The starting design is a 90-residue helical minibinder directed at a DUF3870 domain-containing protein from Clostridiaceae. All structures and outcomes described here are computed predictions, not laboratory measurements.

Target: MGVIELYKNQVFLTGYAKLPEGITARELYGVVALAMTVDKCTGEILDVEPTLSTYLGRTFVKELLVGEKISDLNQLEMKVKKHYFGSAKKAILTTIKMCHKNFSKINGKLV

Starting design: SNSEDDDQEFLASVQKQISEIAQEITKRVLRQWRRANAAGREKLLREVRKEIYRRIRAIARKYPNVTEDGILAAVSLTFLRVRNALEASQ

Binder helices 1 and 3 lie against the target's β-strands. Helix 1 meets Phe12, Thr14 and Tyr16, and its acidic start reaches the target's helical Lys101 and Lys105. Helix 3 runs from Tyr16 past Val31 and Thr51 to Glu49 and Arg58, while helix 2 touches the loop residue Tyr29. Each trial modifies the template, the best design so far. Replacements always refer to the binder.

## Trial 1: positions 49 and 73

Arg49→Met and Ala73→Val replace residues that rest on the target's Tyr29 and Tyr16, respectively. The variant is predicted to lose much of its affinity. No reliable binding mode emerges. A branched valine may crowd Tyr16, but its effect cannot be separated from that of removing the arginine.

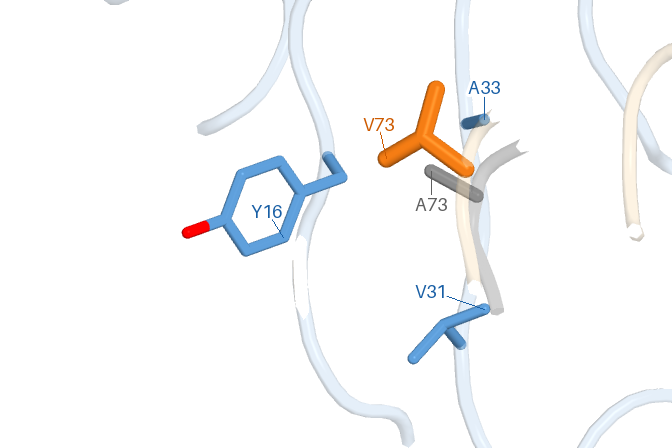
Ala73→Val near Tyr16, Val31 and Ala33, with the old side chain in gray, the new one in orange and target residues in blue. Here and below, any dashes link polar atoms that lie close in one sampled model; only those that persist from model to model count as bonds in the text.

## Trial 2: position 4

Glu4→Arg reverses a charge in helix 1, where the glutamate lies against the target's Met98 and forms a salt bridge with Lys101. According to the model, this probably lowers affinity. Arginine keeps the Met98 contact but loses the salt bridge, and a positive charge is likely unwelcome near the lysine.

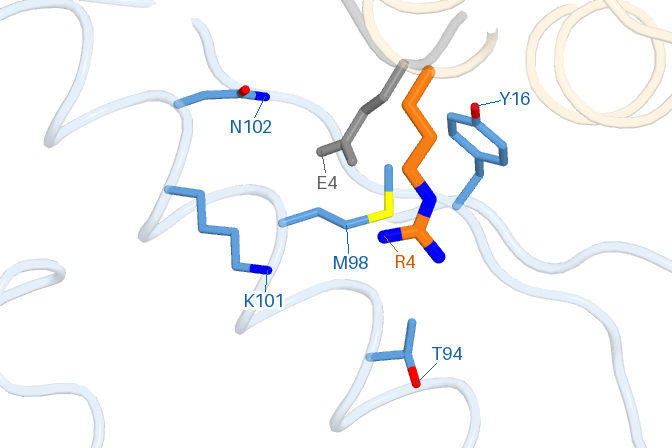
Glu4→Arg with the target's Met98, Lys101 and Asn102.

## Trial 3: positions 11 and 49

Leu11→Phe and Arg49→Ser alter side chains that contact the target's Tyr16 and Tyr29, respectively. The predicted change in binding is a large decrease. Phe11 touches both Thr14 and Tyr16, while Ser49 meets Leu28 instead of Tyr29. Either the bulkier ring or the shortened side chain could be responsible.

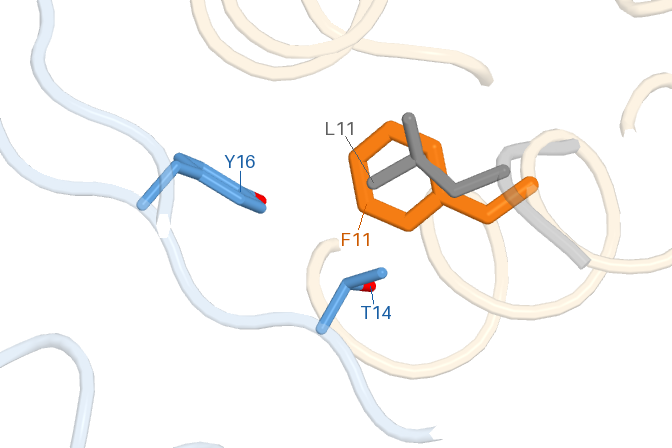
Leu11→Phe with the target's Thr14 and Tyr16.

## Trial 4: position 11

Leu11→Ala shortens the helix 1 side chain that lies against the target's Tyr16. Of the two designs, the template is the better predicted binder. Ala11 touches Thr14 instead, and Glu4 leaves Met98. A new salt bridge from Asp69 to Lys18 and a contact from Leu77 to Ala35 apparently do not compensate in this background.

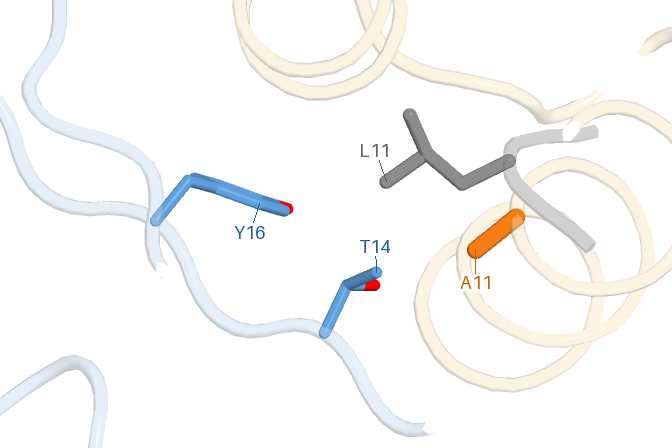
Leu11→Ala with the target's Thr14 and Tyr16.

## Trial 5: positions 70 and 72

Gly70→Tyr and Leu72→Ile fall in helix 3, where the glycine grazes the target's Tyr16 and the leucine covers Tyr29 and Val31. Together they sharply lower predicted affinity. Tyr70 reaches Tyr16, but Ile72 has no stable contact, and the binder shifts, breaking the salt bridges to Lys101 and Lys105. The added ring may displace the binder, or isoleucine may fit the leucine's site poorly.

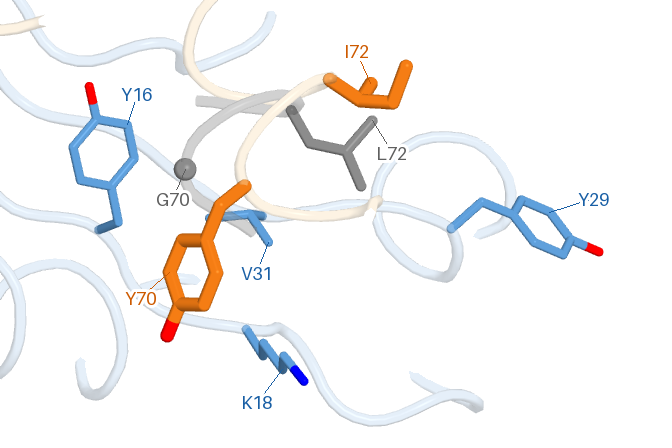
Gly70→Tyr and Leu72→Ile with the target's Tyr16, Tyr29 and Val31.

## Trial 6: position 11

Leu11→Met puts a flexible, unbranched chain in place of the leucine beside the target's Tyr16. The variant loses affinity in the prediction. Like alanine, methionine contacts Thr14 instead of Tyr16, and Leu77 again gains Ala35. Hydrophobicity alone seems insufficient to reproduce leucine's fit.

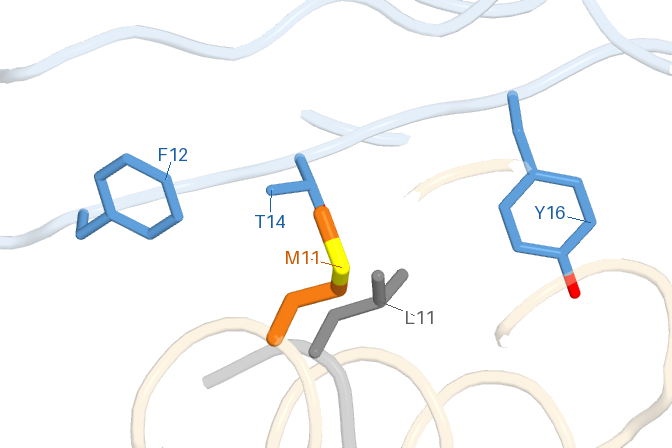
Leu11→Met with the target's Phe12, Thr14 and Tyr16.

## Trial 7: positions 5, 76, 77 and 81

Asp5→Trp, Ser76→Trp, Leu77→Tyr and Arg81→His are made together. Asp5 and Arg81 pair with the target's Lys105 and Glu49, Ser76 and Leu77 meet Thr51, and Leu77 also touches Ala33. The model indicates that affinity probably falls steeply. It finds no dependable arrangement of the complex. Losing charge pairs while forcing large rings against the sheet is a plausible cause, although no single replacement can be blamed.

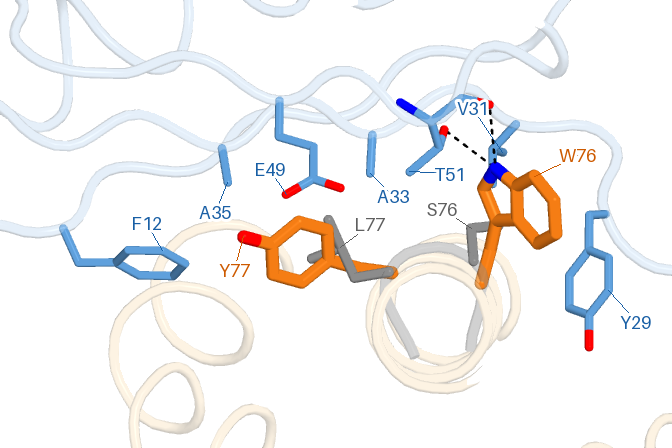
Ser76→Trp and Leu77→Tyr with the target's Val31, Ala33, Ala35 and Thr51.

## Trial 8: positions 4, 11, 15 and 81

This trial combines Glu4→Tyr, Leu11→Asp, Gln15→Met and Arg81→Ala. The original residues contact the target's Met98 and Lys101, Tyr16, Phe12, and Glu49, respectively. The computed effect on binding is a large decrease. The placement of the binder becomes uncertain, perhaps because the replacements remove salt-bridge partners and put a charge at a hydrophobic contact.

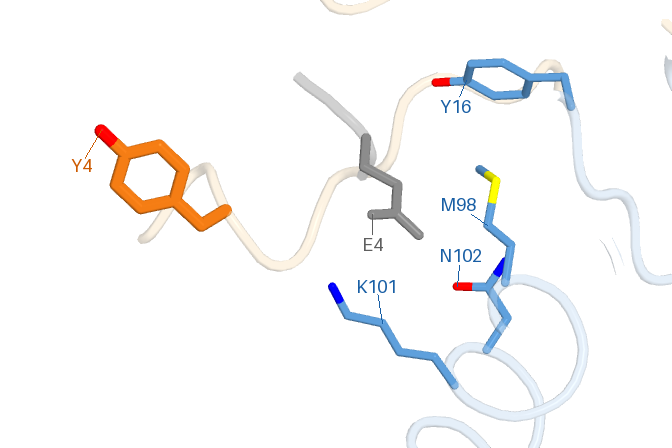
Glu4→Tyr near the target's Met98 and Lys101, with the variant laid onto the template's pose.

## Trial 9: positions 29, 49, 75 and 84

The replacements are Val29→Ser, Arg49→Tyr, Val75→Ala and Asn84→Arg. Neither valine has a stable target contact, whereas Arg49 rests on the target's Tyr29 and Asn84 hydrogen-bonds to Arg58. The template is predicted to be the better binder by far. The variant has no well-defined binding mode. Arg84 could repel Arg58, and losing the valines could loosen the binder's own fold.

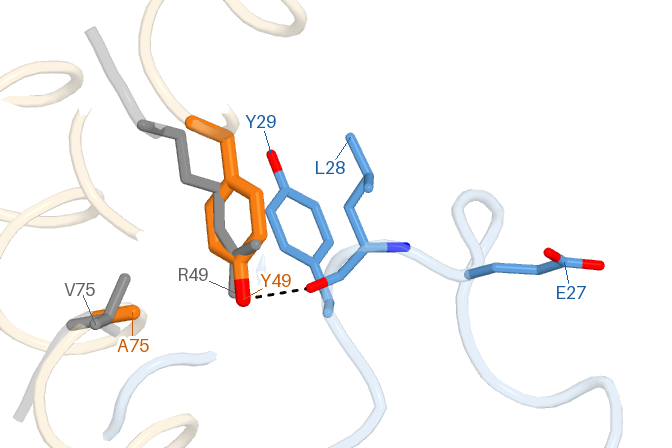
Arg49→Tyr and Val75→Ala with the target's Glu27, Leu28 and Tyr29.

## Trial 10: positions 29, 32, 49 and 75

Arg49→Tyr and Val75→Ala now accompany Val29→Thr and Gln32→Arg. Of the original residues, only Arg49 consistently touches the target, at Tyr29. The combination lowers predicted affinity. Tyr49 keeps that contact, but Leu72 loses its own with Tyr29. The milder loss suggests that Ser29 or Arg84 contributed to the previous result, although Arg32 also differs.

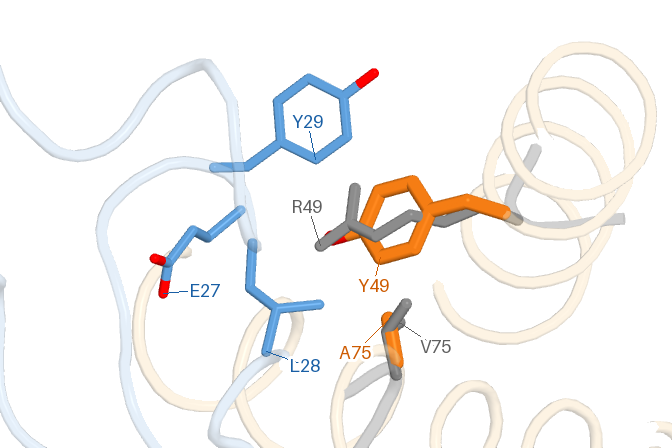
Arg49→Tyr and Val75→Ala beside the target's Glu27, Leu28 and Tyr29.

## Trial 11: position 8

Gln8→Tyr replaces a helix 1 residue that hydrogen-bonds to the target's Asn102 and to both the backbone and side chain of Thr14. The variant is predicted to lose affinity. Tyrosine bonds to the Phe12 backbone and leans on Asn102, but the original hydrogen bonds are gone. Glutamine's amide, both a donor and an acceptor, probably suits this polar site better.

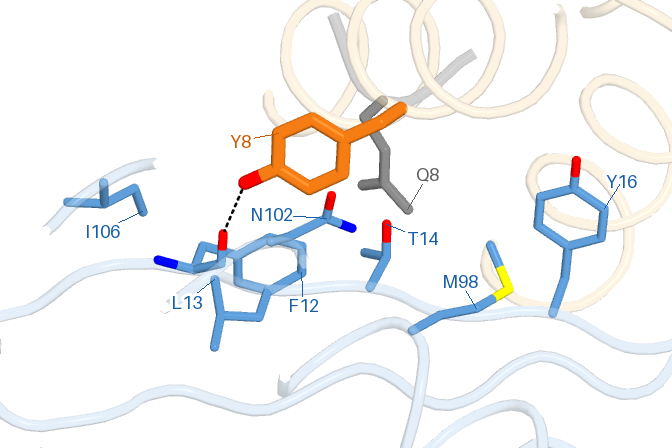
Gln8→Tyr with the target's Phe12, Thr14 and Asn102.

## Trial 12: position 76

Ser76→Ala removes a hydroxyl from helix 3 where it meets the target's Thr51. According to the model, this probably boosts affinity. Alanine keeps the Thr51 contact, although Arg49 leaves Tyr29. Added contacts do not explain the gain, but alanine favors helices and may avoid the cost of burying a hydroxyl. The variant becomes the template.

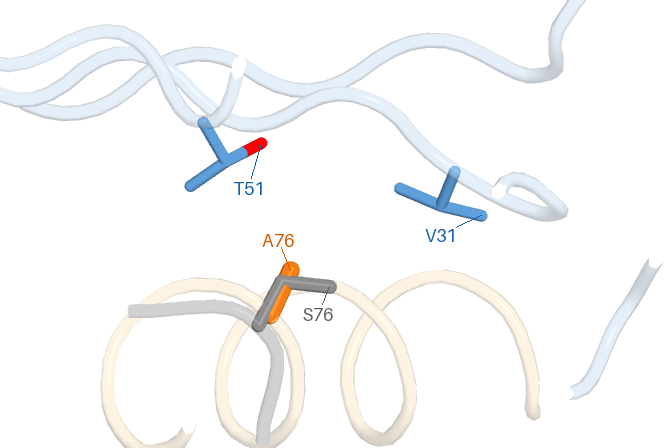
Ser76→Ala with the target's Val31 and Thr51.

## Trial 13: position 69

Asp69→Leu removes a charge from a helix 3 position touching the target's Tyr16, Lys18 and Val31. The prediction shows essentially no change in binding. Leucine retains Tyr16 and Lys18 but not Val31, and Arg49 returns to Tyr29. The charge appears dispensable despite the nearby lysine. The template keeps Asp69.

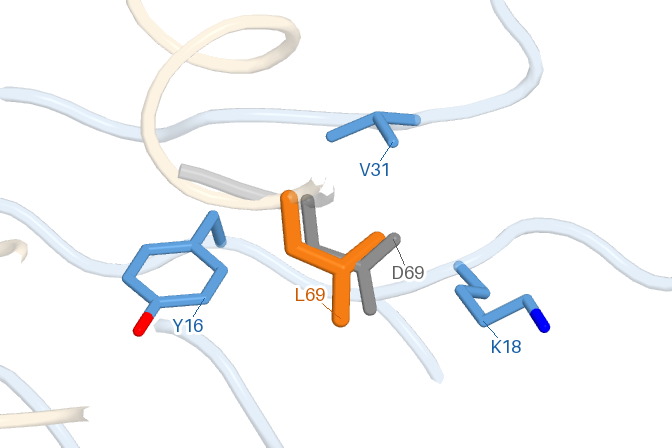
Asp69→Leu with the target's Tyr16, Lys18 and Val31.

## Trial 14: positions 11, 75, 80 and 83

Leu11→Ala, Val75→Ala, Leu80→Thr and Arg83→Leu are combined. Leu11 contacts the target's Tyr16, Val75 has no stable partner, Leu80 spans Glu49, Thr51 and Arg58, and Arg83 grazes Ser53. The variant is a better predicted binder than the template.

Ala11 meets Thr14, Ala75 reaches Tyr29, Thr80 keeps only Thr51, and Leu83 brushes Ser53 and Arg58. Gln8 gains a hydrogen bond to the Phe12 backbone, and Arg49 a backbone hydrogen bond with Tyr29. Smaller side chains may let the binder settle closer, and removing Arg83 may ease repulsion from Arg58. All four replacements are carried forward, though Ala11, unfavorable alone in trial 4, may simply be tolerated.

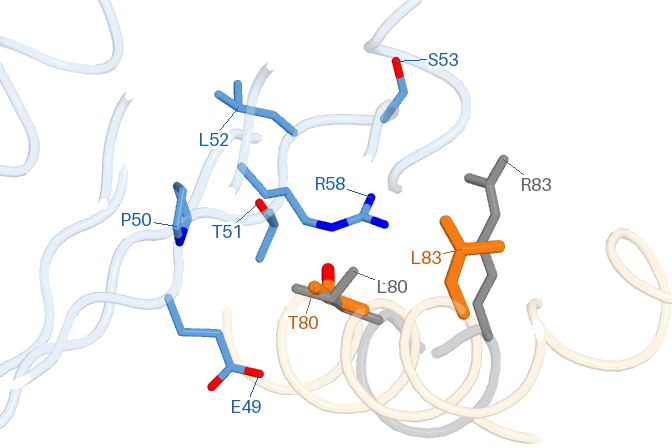
Leu80→Thr and Arg83→Leu with the target's Glu49, Thr51, Ser53 and Arg58.

## Trial 15: position 75

Ala75→Val restores the original residue where alanine now touches the target's Tyr29. This lowers predicted affinity. Val75 and Leu72 both lack contact with Tyr29, and the backbone hydrogen bond between Arg49 and Tyr29 is lost. New contacts from Phe79 to Tyr29 and from Arg49 to the Leu28 backbone apparently fall short. Alanine probably leaves room for the tyrosine in this template, although it did not rescue the combinations in trials 9 and 10.

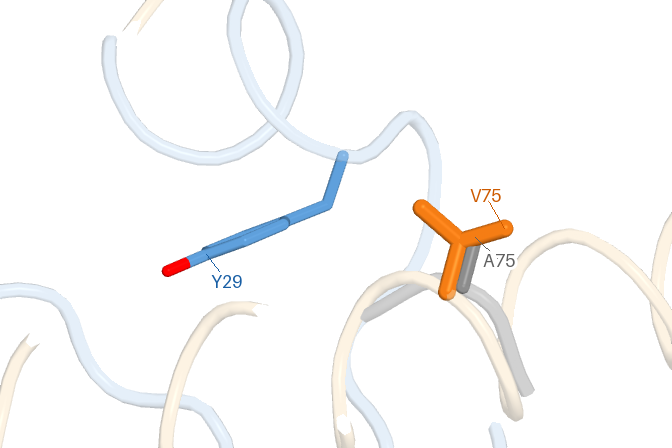
Ala75→Val with the target's Tyr29.

## Trial 16: positions 15 and 18

Gln15→Asn and Ile18→Met lie in helix 1, where the glutamine touches the target's Phe12 and the isoleucine has no stable target contact. The variant gains affinity in the prediction. Asn15 still meets Phe12 and Met18 has no regular partner, while Arg49 adds a contact with Glu27 and Leu83 settles against Arg58. A subtle adjustment of helix packing is possible, but the contacts single out neither replacement. Both enter the template.

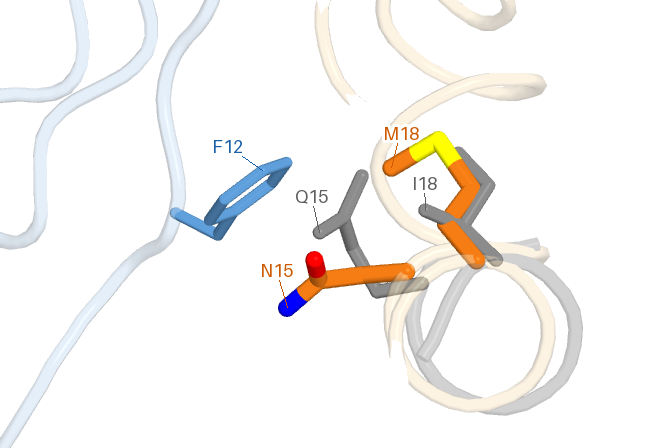
Gln15→Asn and Ile18→Met with the target's Phe12.

## Trial 17: positions 4, 7, 53 and 72

The replacements are Glu4→Pro, Asp7→His, Tyr53→Phe and Leu72→Phe. Glu4 engages the target's Met98 and Lys101, Asp7 hydrogen-bonds to Tyr16, Tyr53 grazes Tyr29, and Leu72 covers Tyr29 and Val31. According to the model, affinity probably drops sharply.

Pro4 only brushes Lys105, His7 touches Tyr16 without the hydrogen bond, and Phe72 has no lasting contact. Ala73 also leaves Tyr16. These combined losses likely outweigh the gains, which include Phe53 against Tyr29 and a hydrogen bond from Asp69 to Tyr16.

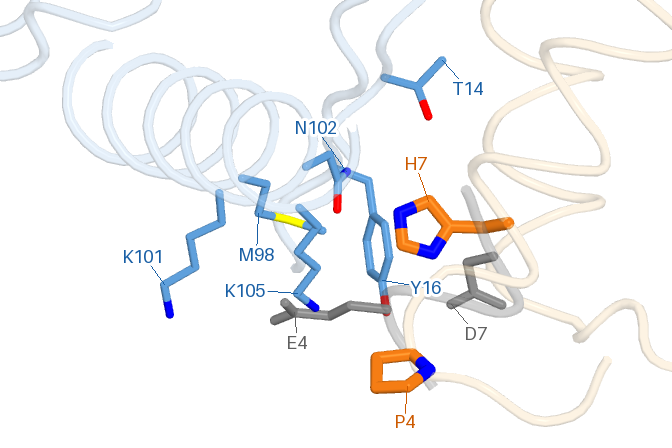
Glu4→Pro and Asp7→His with the target's Tyr16, Met98, Lys101 and Lys105.

## Trial 18: position 69

Asp69→Glu lengthens the acidic side chain beside the target's Tyr16 and Lys18. Neither design is clearly the better predicted binder. Glutamate keeps the same contacts, which, together with the leucine result, suggests a permissive position. The template is unchanged.

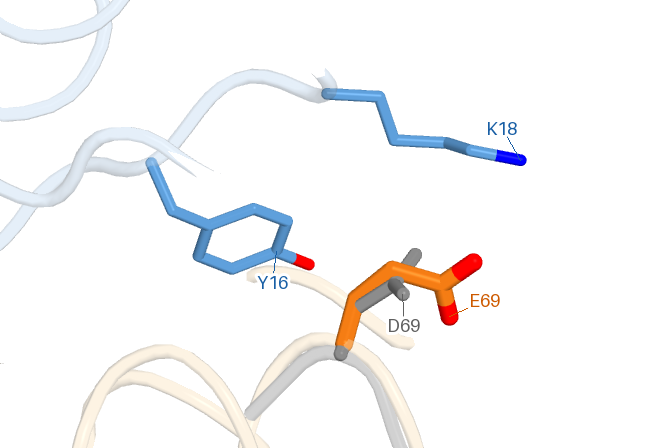
Asp69→Glu with the target's Tyr16 and Lys18.

## The resulting design

The best design is the variant from trial 16, carrying Leu11→Ala, Gln15→Asn, Ile18→Met, Val75→Ala, Ser76→Ala, Leu80→Thr and Arg83→Leu. It is predicted to bind far better than the starting design, and its interface is modelled with confidence.

Final design: SNSEDDDQEFAASVNKQMSEIAQEITKRVLRQWRRANAAGREKLLREVRKEIYRRIRAIARKYPNVTEDGILAAAALTFTRVLNALEASQ

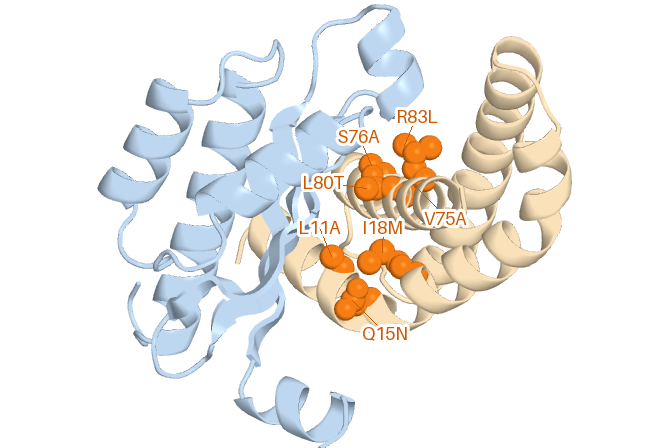
The whole final complex, with the target in pale blue, the binder in pale orange and side chains that differ from the start as orange spheres.

Along binder helix 1, the predictions favor polar partners for the target: acidic residues at 4 and 5 facing Lys101 and Lys105, Asp7 at Tyr16, and Gln8 bonding to Thr14 and the adjacent backbone. Single replacements support positions 4 and 8 most directly. At position 11, leucine outperforms alanine and methionine in the starting background, though alanine is acceptable in the final combination.

Along helix 3, they favor a compact, mostly nonpolar face, with alanine at 75 and 76 toward the target's Tyr29 and Thr51. Leu72, Ala73, Leu77 and Arg49 of helix 2 complete the packing, and every variant altering them fares worse, though always alongside other replacements. Further along, the best design pairs Arg81 with the target's Glu49 and surrounds Arg58 with Leu83, Asn84 and Glu87. Position 69 accepts aspartate, glutamate or leucine.

The predictions argue against a positive charge facing Lys101, a tyrosine in place of Gln8, and extra bulk at 75. Less directly, they discourage large rings where helix 3 lies against the sheet and combinations that remove the salt bridges at the ends of the interface.